Researcher: The target is a TlpA family protein disulfide reductase from Winogradskyella, possibly just one domain of it.

Target sequence: MKNFTLFLLILLFPVKQDFKINFNFGKADNSETFQAKNQYLKTIDFSKYKFNTSDGKQTIITLEEEKIYILDFWYLECAPCVKDHEVIAEYIDTKKNKKIEVIGMSIDRSKSKWETYLKTHQYNWTNYNQFGFDETLYKDLEIQLFPTYVVINSKGNILHKSNRFKQALSFVEEANLVTH

Starting binder: SSEEIQELIARIAENPKFQELAEYYRAGEYREASDAFFEFYMEVMREIQGNPELQQFLRQEYQAFFEVLQEKMQ

Modelled complex:
């Protein structure tokens, strides 16, 4: 088992019992994995990655301080991904919190189809693609289902993952959950 | 604290939304389980809003179980 989880244990043993779970004893070593004050599960080092922009250039992503980012991992033939873009667009048009940014992370292998899609829809959020680069973020994050939304802070620490934009947005907008 | 975690476990086991999640999971309906799991998670996070330590614990457990569900849906 890669991960020990309380929910899996309760789900597999539905008997209502008072019991104590000691995660330190369930782990072989490495106290950093089980730090009492560890608010972040994993960190993205954006300096490892290059990205294609929608206008055909290459860039490195630099995160602004004091912002929360929702990373949208998607591809063109993913119907639920494309449908969620309408929800994202409505949010962007009406959003009042400037601290929340959306970044599209396409895994498409056709830059021209990806660029045409963006030109056709004129979405008002930043979009990137990594076709042609050896180091790709979605593979390093082991993202295999789409869409996947990854919420990060300005330091690249992963705060939350979900399969729907509204879920990621609900997490971010319930304010005290994201301020640290 | 250990006592606060034990109380949280007892409430989870009895929560109707967690029972709904469990039914989906045991039936192999993992997409529905994932949606029910998120709703349950947010409900509990709101209930423990005044307890940052417990919220951090639950956030870590949510992420771990989310990964289990993702593997099941592959």
């Amino acid at each position: 088992m890669k991960n020990f989880t309380l929910f899996l244990l309760i789900l597999l043993f539905p008997v209502k019992q008072d019991f104590k779970i000691n995660f330190n004893f369930g782990k072989a070593d490495n106290s950093e994995t089980f730090q009492a004050k560890n608010q972040y599960l994993k960190t993205i080092d954006f300096s490892k990655y290059k990205f294609n922009t929608s206008d055909g250039k290459q860039t490195i992503i630099t995160l602004e301080e004091e912002k929360i980012y929702i990373l949208d991992f998607w591809y063109l033939e993913c119907a639920p991904c494309v449908k969620d873009h309408e929800v994202i667009a409505e949010y962007i048009d009406t959003k009042k919190n400037k601290k929340i940014e959306v970044i599209g992370m396409s895994i498409d292998r056709s830059k021209s189809k990806w660029e045409t899609y963006l030109k056709t829809h004129q979405y008002n959020w930043t979009n990137y693609n990594q076709f042609g680069f050896d180091e790709t973020l979605y593979k390093d994050l082991e993202i295999q289902l789409f869409p996947t939304y990854v919420v990060i802070n300005s330091k690249g620490n992963i705060l939350h993952k979900s399969n729907r934009f509204k879920q990621a947005l609900s997490f971010v907008e319930e304010a005290n959950l994201v301020t640290h | 604290s250990s006592e606060e975690i034990q109380e949280l476990i007892a409430r989870i086991a009895e929560n109707p939304k967690f029972q709904e999640l469990a039914e989906y999971y045991r039936a192999g309906e993992y997409r529905e389980a994932s949606d029910a799991f998120f709703e349950f998670y947010m409900e509990v996070m709101r209930e423990i809003q005044g307890n940052p330590e417990l919220q951090q614990f639950l956030r870590q457990e949510y992420q771990a179980f989310f990964e289990v569900l993702q593997e099941k849906m592959q």

Modeller: All the structures and binding effects we discuss are predicted by computer rather than measured in a laboratory.

Researcher: The first mutant is S34M, in the binder's third helix, where Ser34 only grazes the target's Asn163. Is it expected to enhance or reduce affinity?

Modeller: It is expected to reduce it greatly. The mutant has no reliable placement on the target, so its contacts can't be read. Perhaps methionine needs more room than the small serine leaves. The starting design remains the running best.

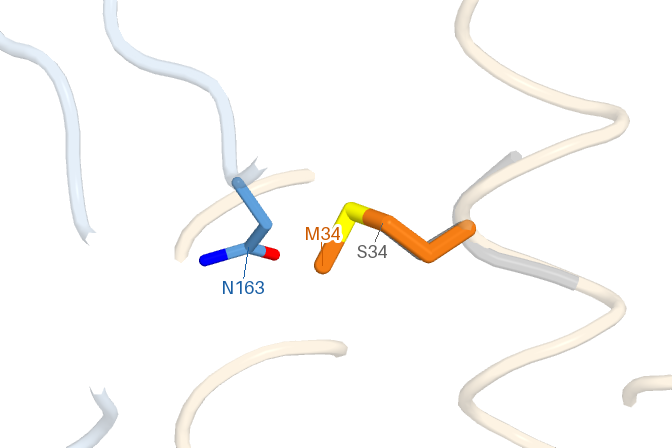
S34M overlaid on the earlier pose near Asn163, with the old side chain gray, the new one orange and target residues blue. Throughout, dashed lines are the polar contacts of just the one model drawn; the text counts only contacts that most of the models share.

Researcher: Ala10, in the binder's first helix, has no lasting contact with the target. With A10E, would the complex be more or less stable?

Modeller: About equally stable, by prediction. Glu10 makes no consistent contact either, which probably explains why the charge is tolerated. Elsewhere, binder Tyr41 picks up target His160 and binder Phe57 picks up target Phe25, without evident benefit. We keep alanine.

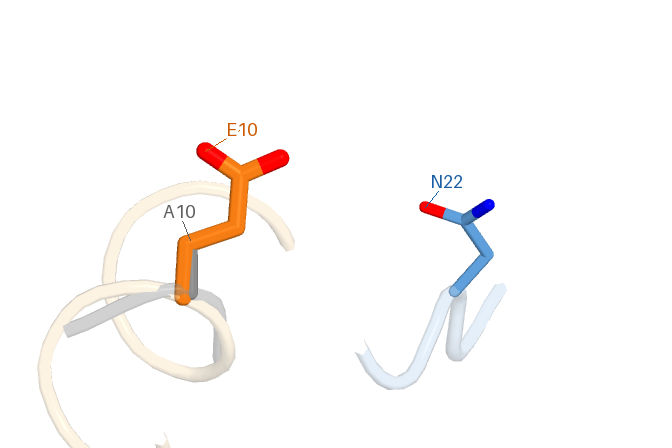
A10E near target Asn22, with the old binder overlaid on the new pose.

Researcher: Binder Phe38, in the third helix, rests against target His160, Gln167 and Ser170. Which bin does F38S go in: stronger binder, weaker binder or no change?

Modeller: A far weaker binder is predicted, with no dependable docking arrangement. Serine is small and polar, so it probably leaves empty the space that the ring fills between those residues. Phe38 stays.

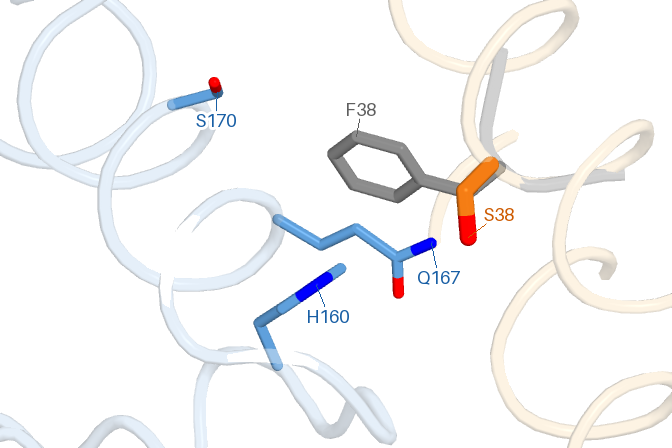
F38S overlaid on the earlier pose beside target His160, Gln167 and Ser170.

Researcher: F38V puts a nonpolar side chain in place of that same ring. What binding outcome is expected?

Modeller: Probably much diminished binding, and again the complex can't be modelled with confidence. Being hydrophobic appears insufficient here. Valine is short and branches close to the backbone, so it likely can't span the surface that phenylalanine covers. The edit is dropped.

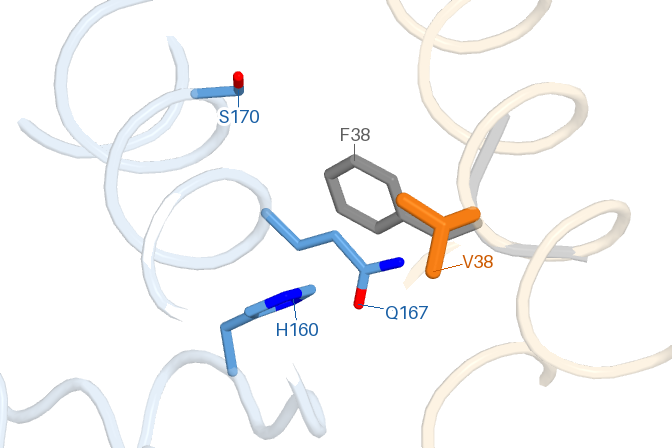
F38V overlaid on the earlier pose with target His160, Gln167 and Ser170.

Researcher: In the binder's fourth helix, Arg59 brushes target Leu159, Phe171 and Leu177. Is R59L good or bad for binding?

Modeller: Neither, in the predictions. Leu59 lies against target Tyr40, and binder Gln56 gains a contact with target Phe34. Leucine may simply trade light contact with one patch for contact with another, leaving little net difference. The running best keeps arginine.

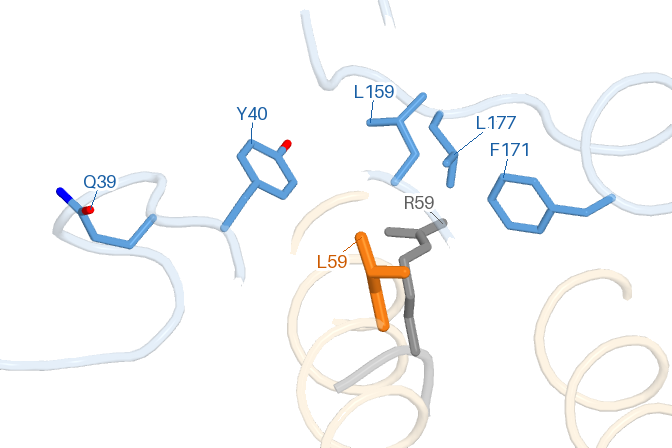
R59L among target Gln39, Tyr40, Leu159, Phe171 and Leu177.

Researcher: F38Y adds a hydroxyl to the binder ring that meets target His160, Gln167 and Ser170. Should that enhance or reduce affinity?

Modeller: The expectation is a sharp reduction, with no trustworthy bound position. Tyrosine keeps the ring, so the likely trouble is its tip. The hydroxyl may not fit, or may be buried without a hydrogen-bond partner. We stay with phenylalanine.

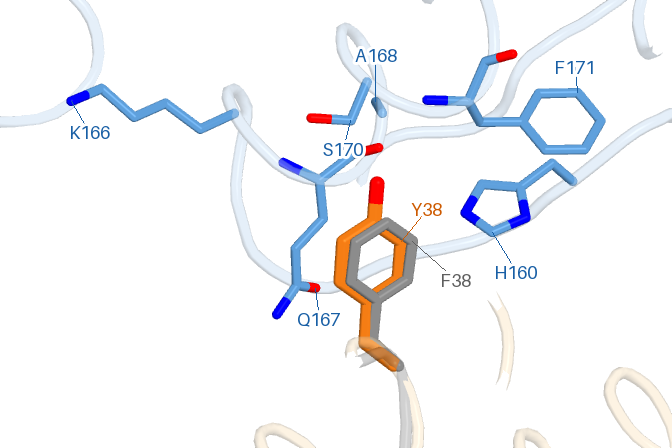
F38Y overlaid on the earlier pose amid target His160, Lys166, Gln167, Ala168, Ser170 and Phe171.

Researcher: Met73, at the end of the binder's fourth helix, leans on target Leu145. Would M73R make the complex more or less stable?

Modeller: Less stable in the model. Arg73 forms a hydrogen bond to target Asn163 but gives up the packing against Leu145. An exposed hydrogen bond competes with water, so it may not repay the loss of a nonpolar contact. Methionine is retained.

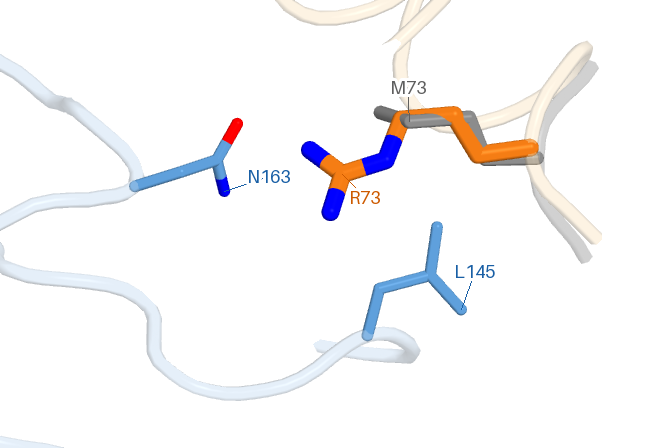
M73R with target Leu145 and Asn163.

Researcher: F38A trims the binder's ring, with its contacts to target His160, Gln167 and Ser170, to a methyl group. Stronger, weaker or no change?

Modeller: Predicted to be much weaker, and the binder finds no convincing seat on the target. Alanine suits a helix well, which suggests that the loss comes from the missing ring rather than from a disturbed helix. It isn't kept.

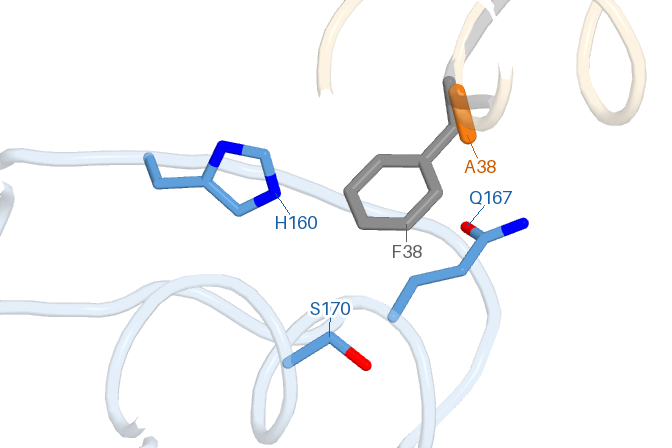
F38A overlaid on the earlier pose next to target His160, Gln167 and Ser170.

Researcher: R59I replaces the binder arginine that skims target Leu159, Phe171 and Leu177. What is the expected outcome?

Modeller: Probably improved binding. Ile59 makes only light contact with target Leu41, Leu159 and Phe171, so the contacts don't really explain the gain. A nonpolar residue suits those neighbours, but leucine brought no benefit, so isoleucine's particular shape may matter. The R59I mutant becomes the running best.

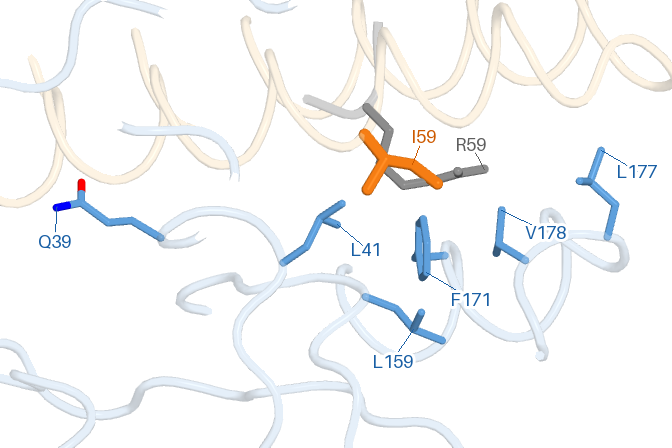
R59I surrounded by target Gln39, Leu41, Leu159, Phe171, Leu177 and Val178.

Researcher: On that background, take E71M. Glu71, in the binder's fourth helix, just reaches target Lys2. Good or bad for binding?

Modeller: Neither good nor bad, as computed. Met71 has no persistent partner on the target. Glutamate and lysine could attract each other, but such a glancing encounter apparently contributes little. Glu71 stays.

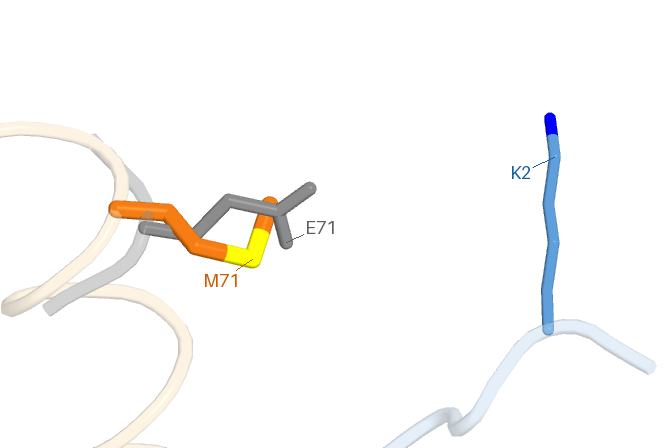
E71M near target Lys2.

Researcher: Binder Tyr41, in the third helix, sits against target Phe171. Is Y41I expected to enhance or reduce affinity?

Modeller: It is expected to reduce it substantially. Ile41 contacts target Phe7 instead of Phe171. The shorter, branched side chain probably can't reproduce the packing between aromatic rings, and its new contact doesn't seem to compensate. Tyrosine remains.

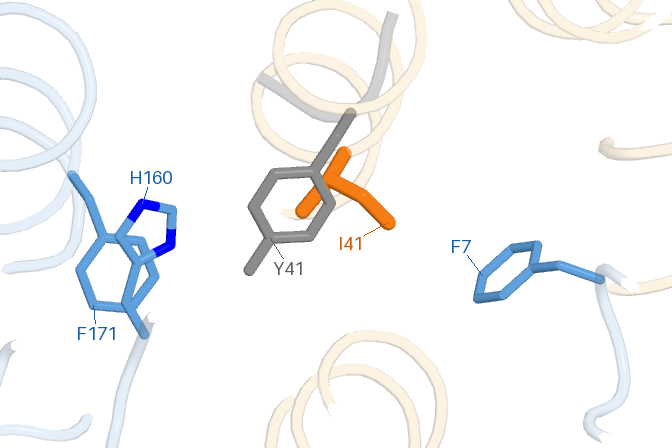
Y41I with target Phe7, His160 and Phe171.

Researcher: E71R reverses the charge of the binder glutamate that grazes target Lys2. Would the complex be more or less stable?

Modeller: Its predicted stability is about the same. Arg71 settles on no target residue. With negative, neutral and positive side chains all faring alike, this position seems to lie outside the working interface. The running best is unchanged.

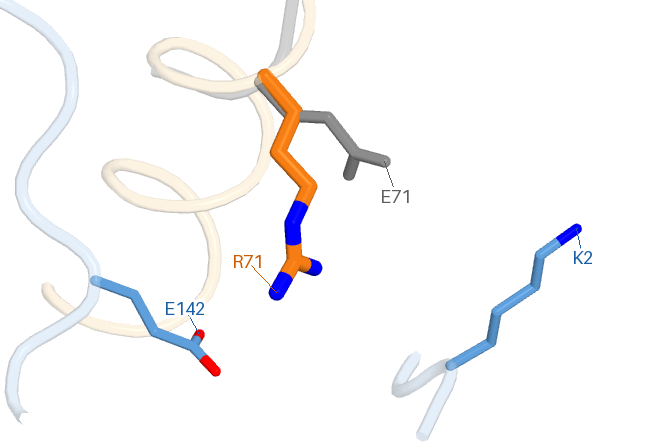
E71R near target Lys2 and Glu142.

Researcher: Tyr25, in the binder's second helix, covers target Leu8 and Leu11. Does Y25W sort as stronger, weaker or no change?

Modeller: Essentially no change is predicted. Trp25 covers the same leucines. There appears to be room for a larger ring, but its extra area finds no new partner. We carry on with tyrosine.

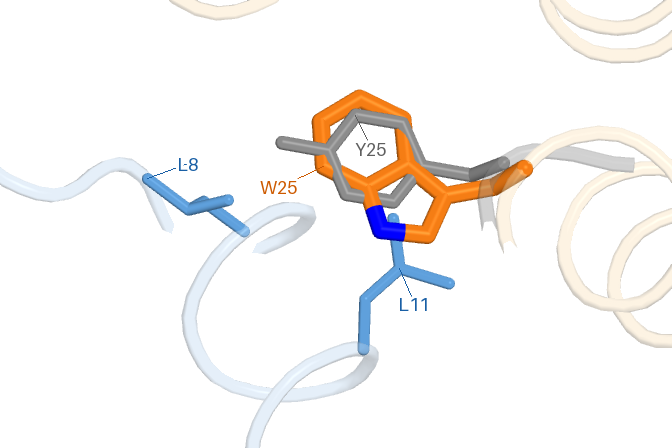
Y25W against target Leu8 and Leu11.

Researcher: Binder Tyr62, in the fourth helix, presses on target His160 and hydrogen-bonds to the backbone of target Lys161. What outcome is expected for Y62A?

Modeller: Probably severely diminished binding, with the binder's placement left uncertain. Alanine can supply neither the ring packing nor the side-chain hydrogen bond. Since both go at once, we can't tell which matters more. Tyr62 is kept.

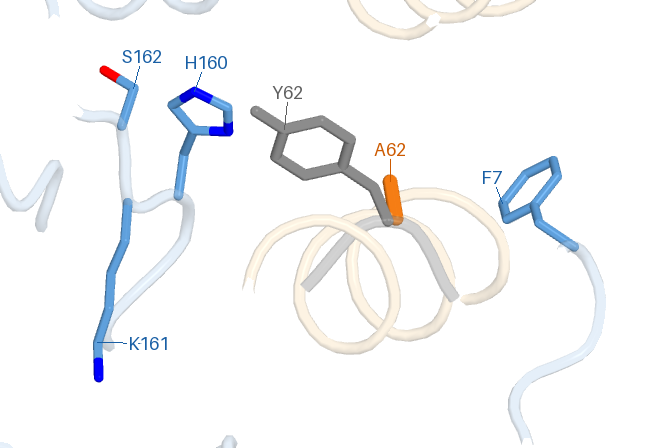
Y62A with target Phe7, His160, Lys161 and Ser162.

Researcher: In the running best, Ala64 of the fourth helix touches target Thr5 and Tyr40. Is A64N good or bad for binding?

Modeller: Good, according to the prediction. Asn64 keeps the contact with Thr5 but not Tyr40, and binder Ile59 now packs against target Leu159. No new hydrogen bond appears for the asparagine, so the benefit may be indirect, through a small shift that seats Ile59 better. A64N joins R59I in the running best.

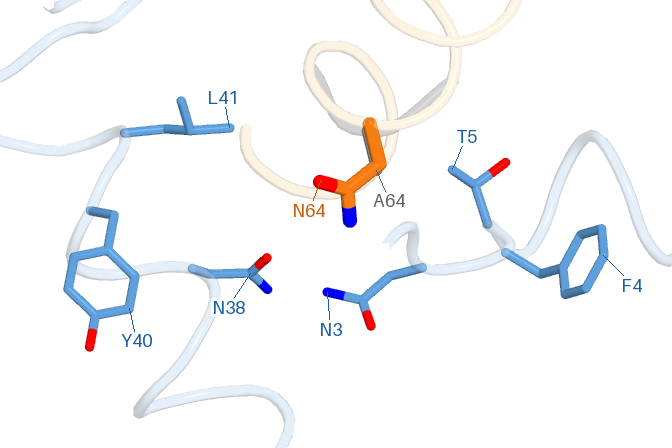
A64N among target Asn3, Phe4, Thr5, Asn38, Tyr40 and Leu41.

Researcher: Next door, binder Phe65 nestles against target Thr5, Phe7, Leu8 and Leu11. Should F65N enhance or reduce affinity?

Modeller: A large reduction is expected, and no credible bound arrangement emerges. This stretch of the target is mostly hydrophobic. A small polar amide would probably cover it poorly and shed water without gaining hydrogen bonds in return. Phe65 stays.

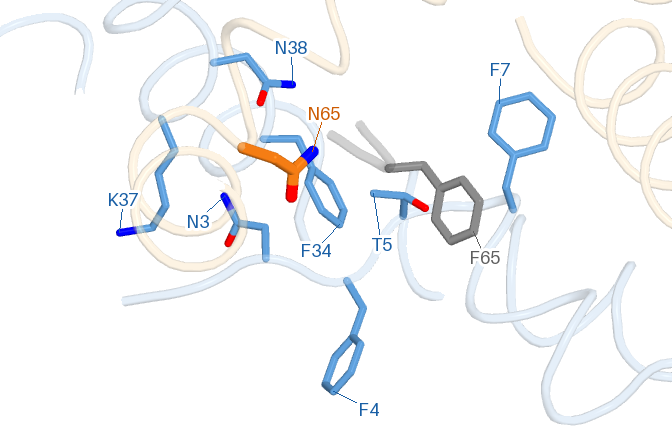
F65N overlaid on the earlier pose near target Asn3, Phe4, Thr5 and Phe7.

Researcher: F38H puts an imidazole where the binder's phenyl ring meets target His160, Gln167 and Ser170. More or less stable?

Modeller: The modelled complex is far less stable. His38 holds on to Gln167 alone. Binder Tyr41 gains target His160, binder Gln55 moves from target Leu177 to Val178, and binder Ile9 loses target Phe23. Histidine is flat but smaller and more polar, so, like the other replacements, it suggests this site needs both phenylalanine's shape and its nonpolar character. The edit is set aside.

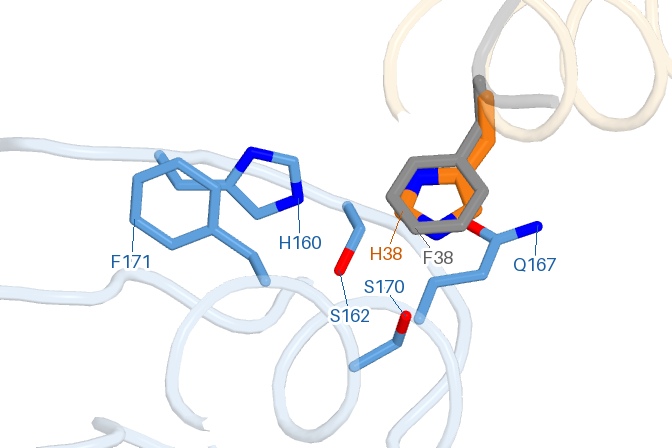
F38H with target His160, Ser162, Gln167, Ser170 and Phe171.

Researcher: F65M swaps the binder ring lying on target Thr5, Phe7, Leu8 and Leu11 for a flexible nonpolar chain. Stronger, weaker or no change?

Modeller: Predicted to be weaker, though less drastically than with asparagine. Met65 retains Thr5, Phe7 and Leu8 but misses Leu11. Binder Gln49 gains target Leu177, while binder Ile9 loses target Phe19 and binder Ile59 loses target Leu159. Hydrophobicity probably preserves part of the interaction, with the broad ring needed for full coverage. We keep phenylalanine.

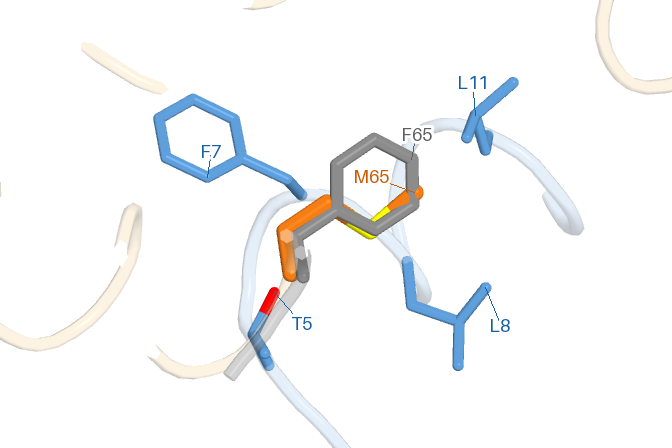
F65M against target Thr5, Phe7, Leu8 and Leu11.

Researcher: Which design comes out best overall?

Modeller: The one carrying R59I and A64N. It is predicted to bind better than the start, and its interface is modelled with confidence.

Final binder: SSEEIQELIARIAENPKFQELAEYYRAGEYREASDAFFEFYMEVMREIQGNPELQQFLIQEYQNFFEVLQEKMQ

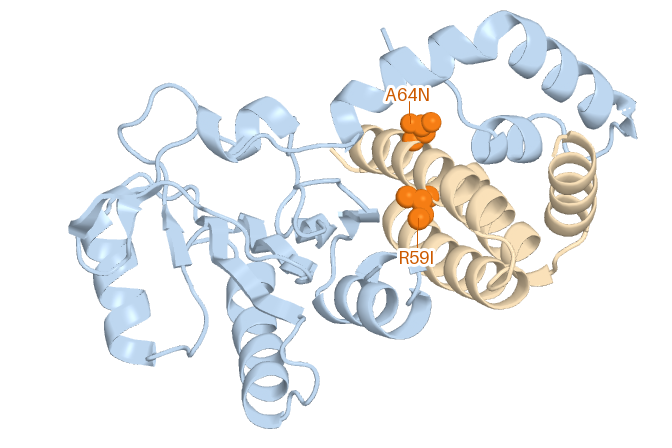
The final complex, with the target pale blue, the binder pale orange and the side chains changed by R59I and A64N as orange spheres.

Researcher: So what does this target want from a binder?

Modeller: The predictions favor aromatic side chains on two target surfaces. Around target His160, Gln167, Ser170 and Phe171, they favor binder Phe38, Tyr41 and Tyr62. Position 38 is especially exacting, since even tyrosine and histidine fare far worse. On the hydrophobic stretch holding target Phe7, Leu8 and Leu11, they favor phenylalanine at binder position 65, and accept tyrosine or tryptophan at 25.

Binder Ile9, Ile12 and Phe18 add nonpolar packing, and salt bridges link binder Asp35, Arg46 and Glu67 to target Arg164, Glu174 and Lys161, respectively, though no mutant tests those positions.

Beside the aromatic anchors, the predictions favor isoleucine at binder position 59, against target Leu159, and asparagine at 64, next to target Thr5. Positions 10 and 71 seem indifferent to the edits tried. They argue against shrinking the anchoring rings or making them more polar, putting a long side chain such as methionine at 34, and trading Met73's nonpolar contact with target Leu145 for a hydrogen bond from arginine.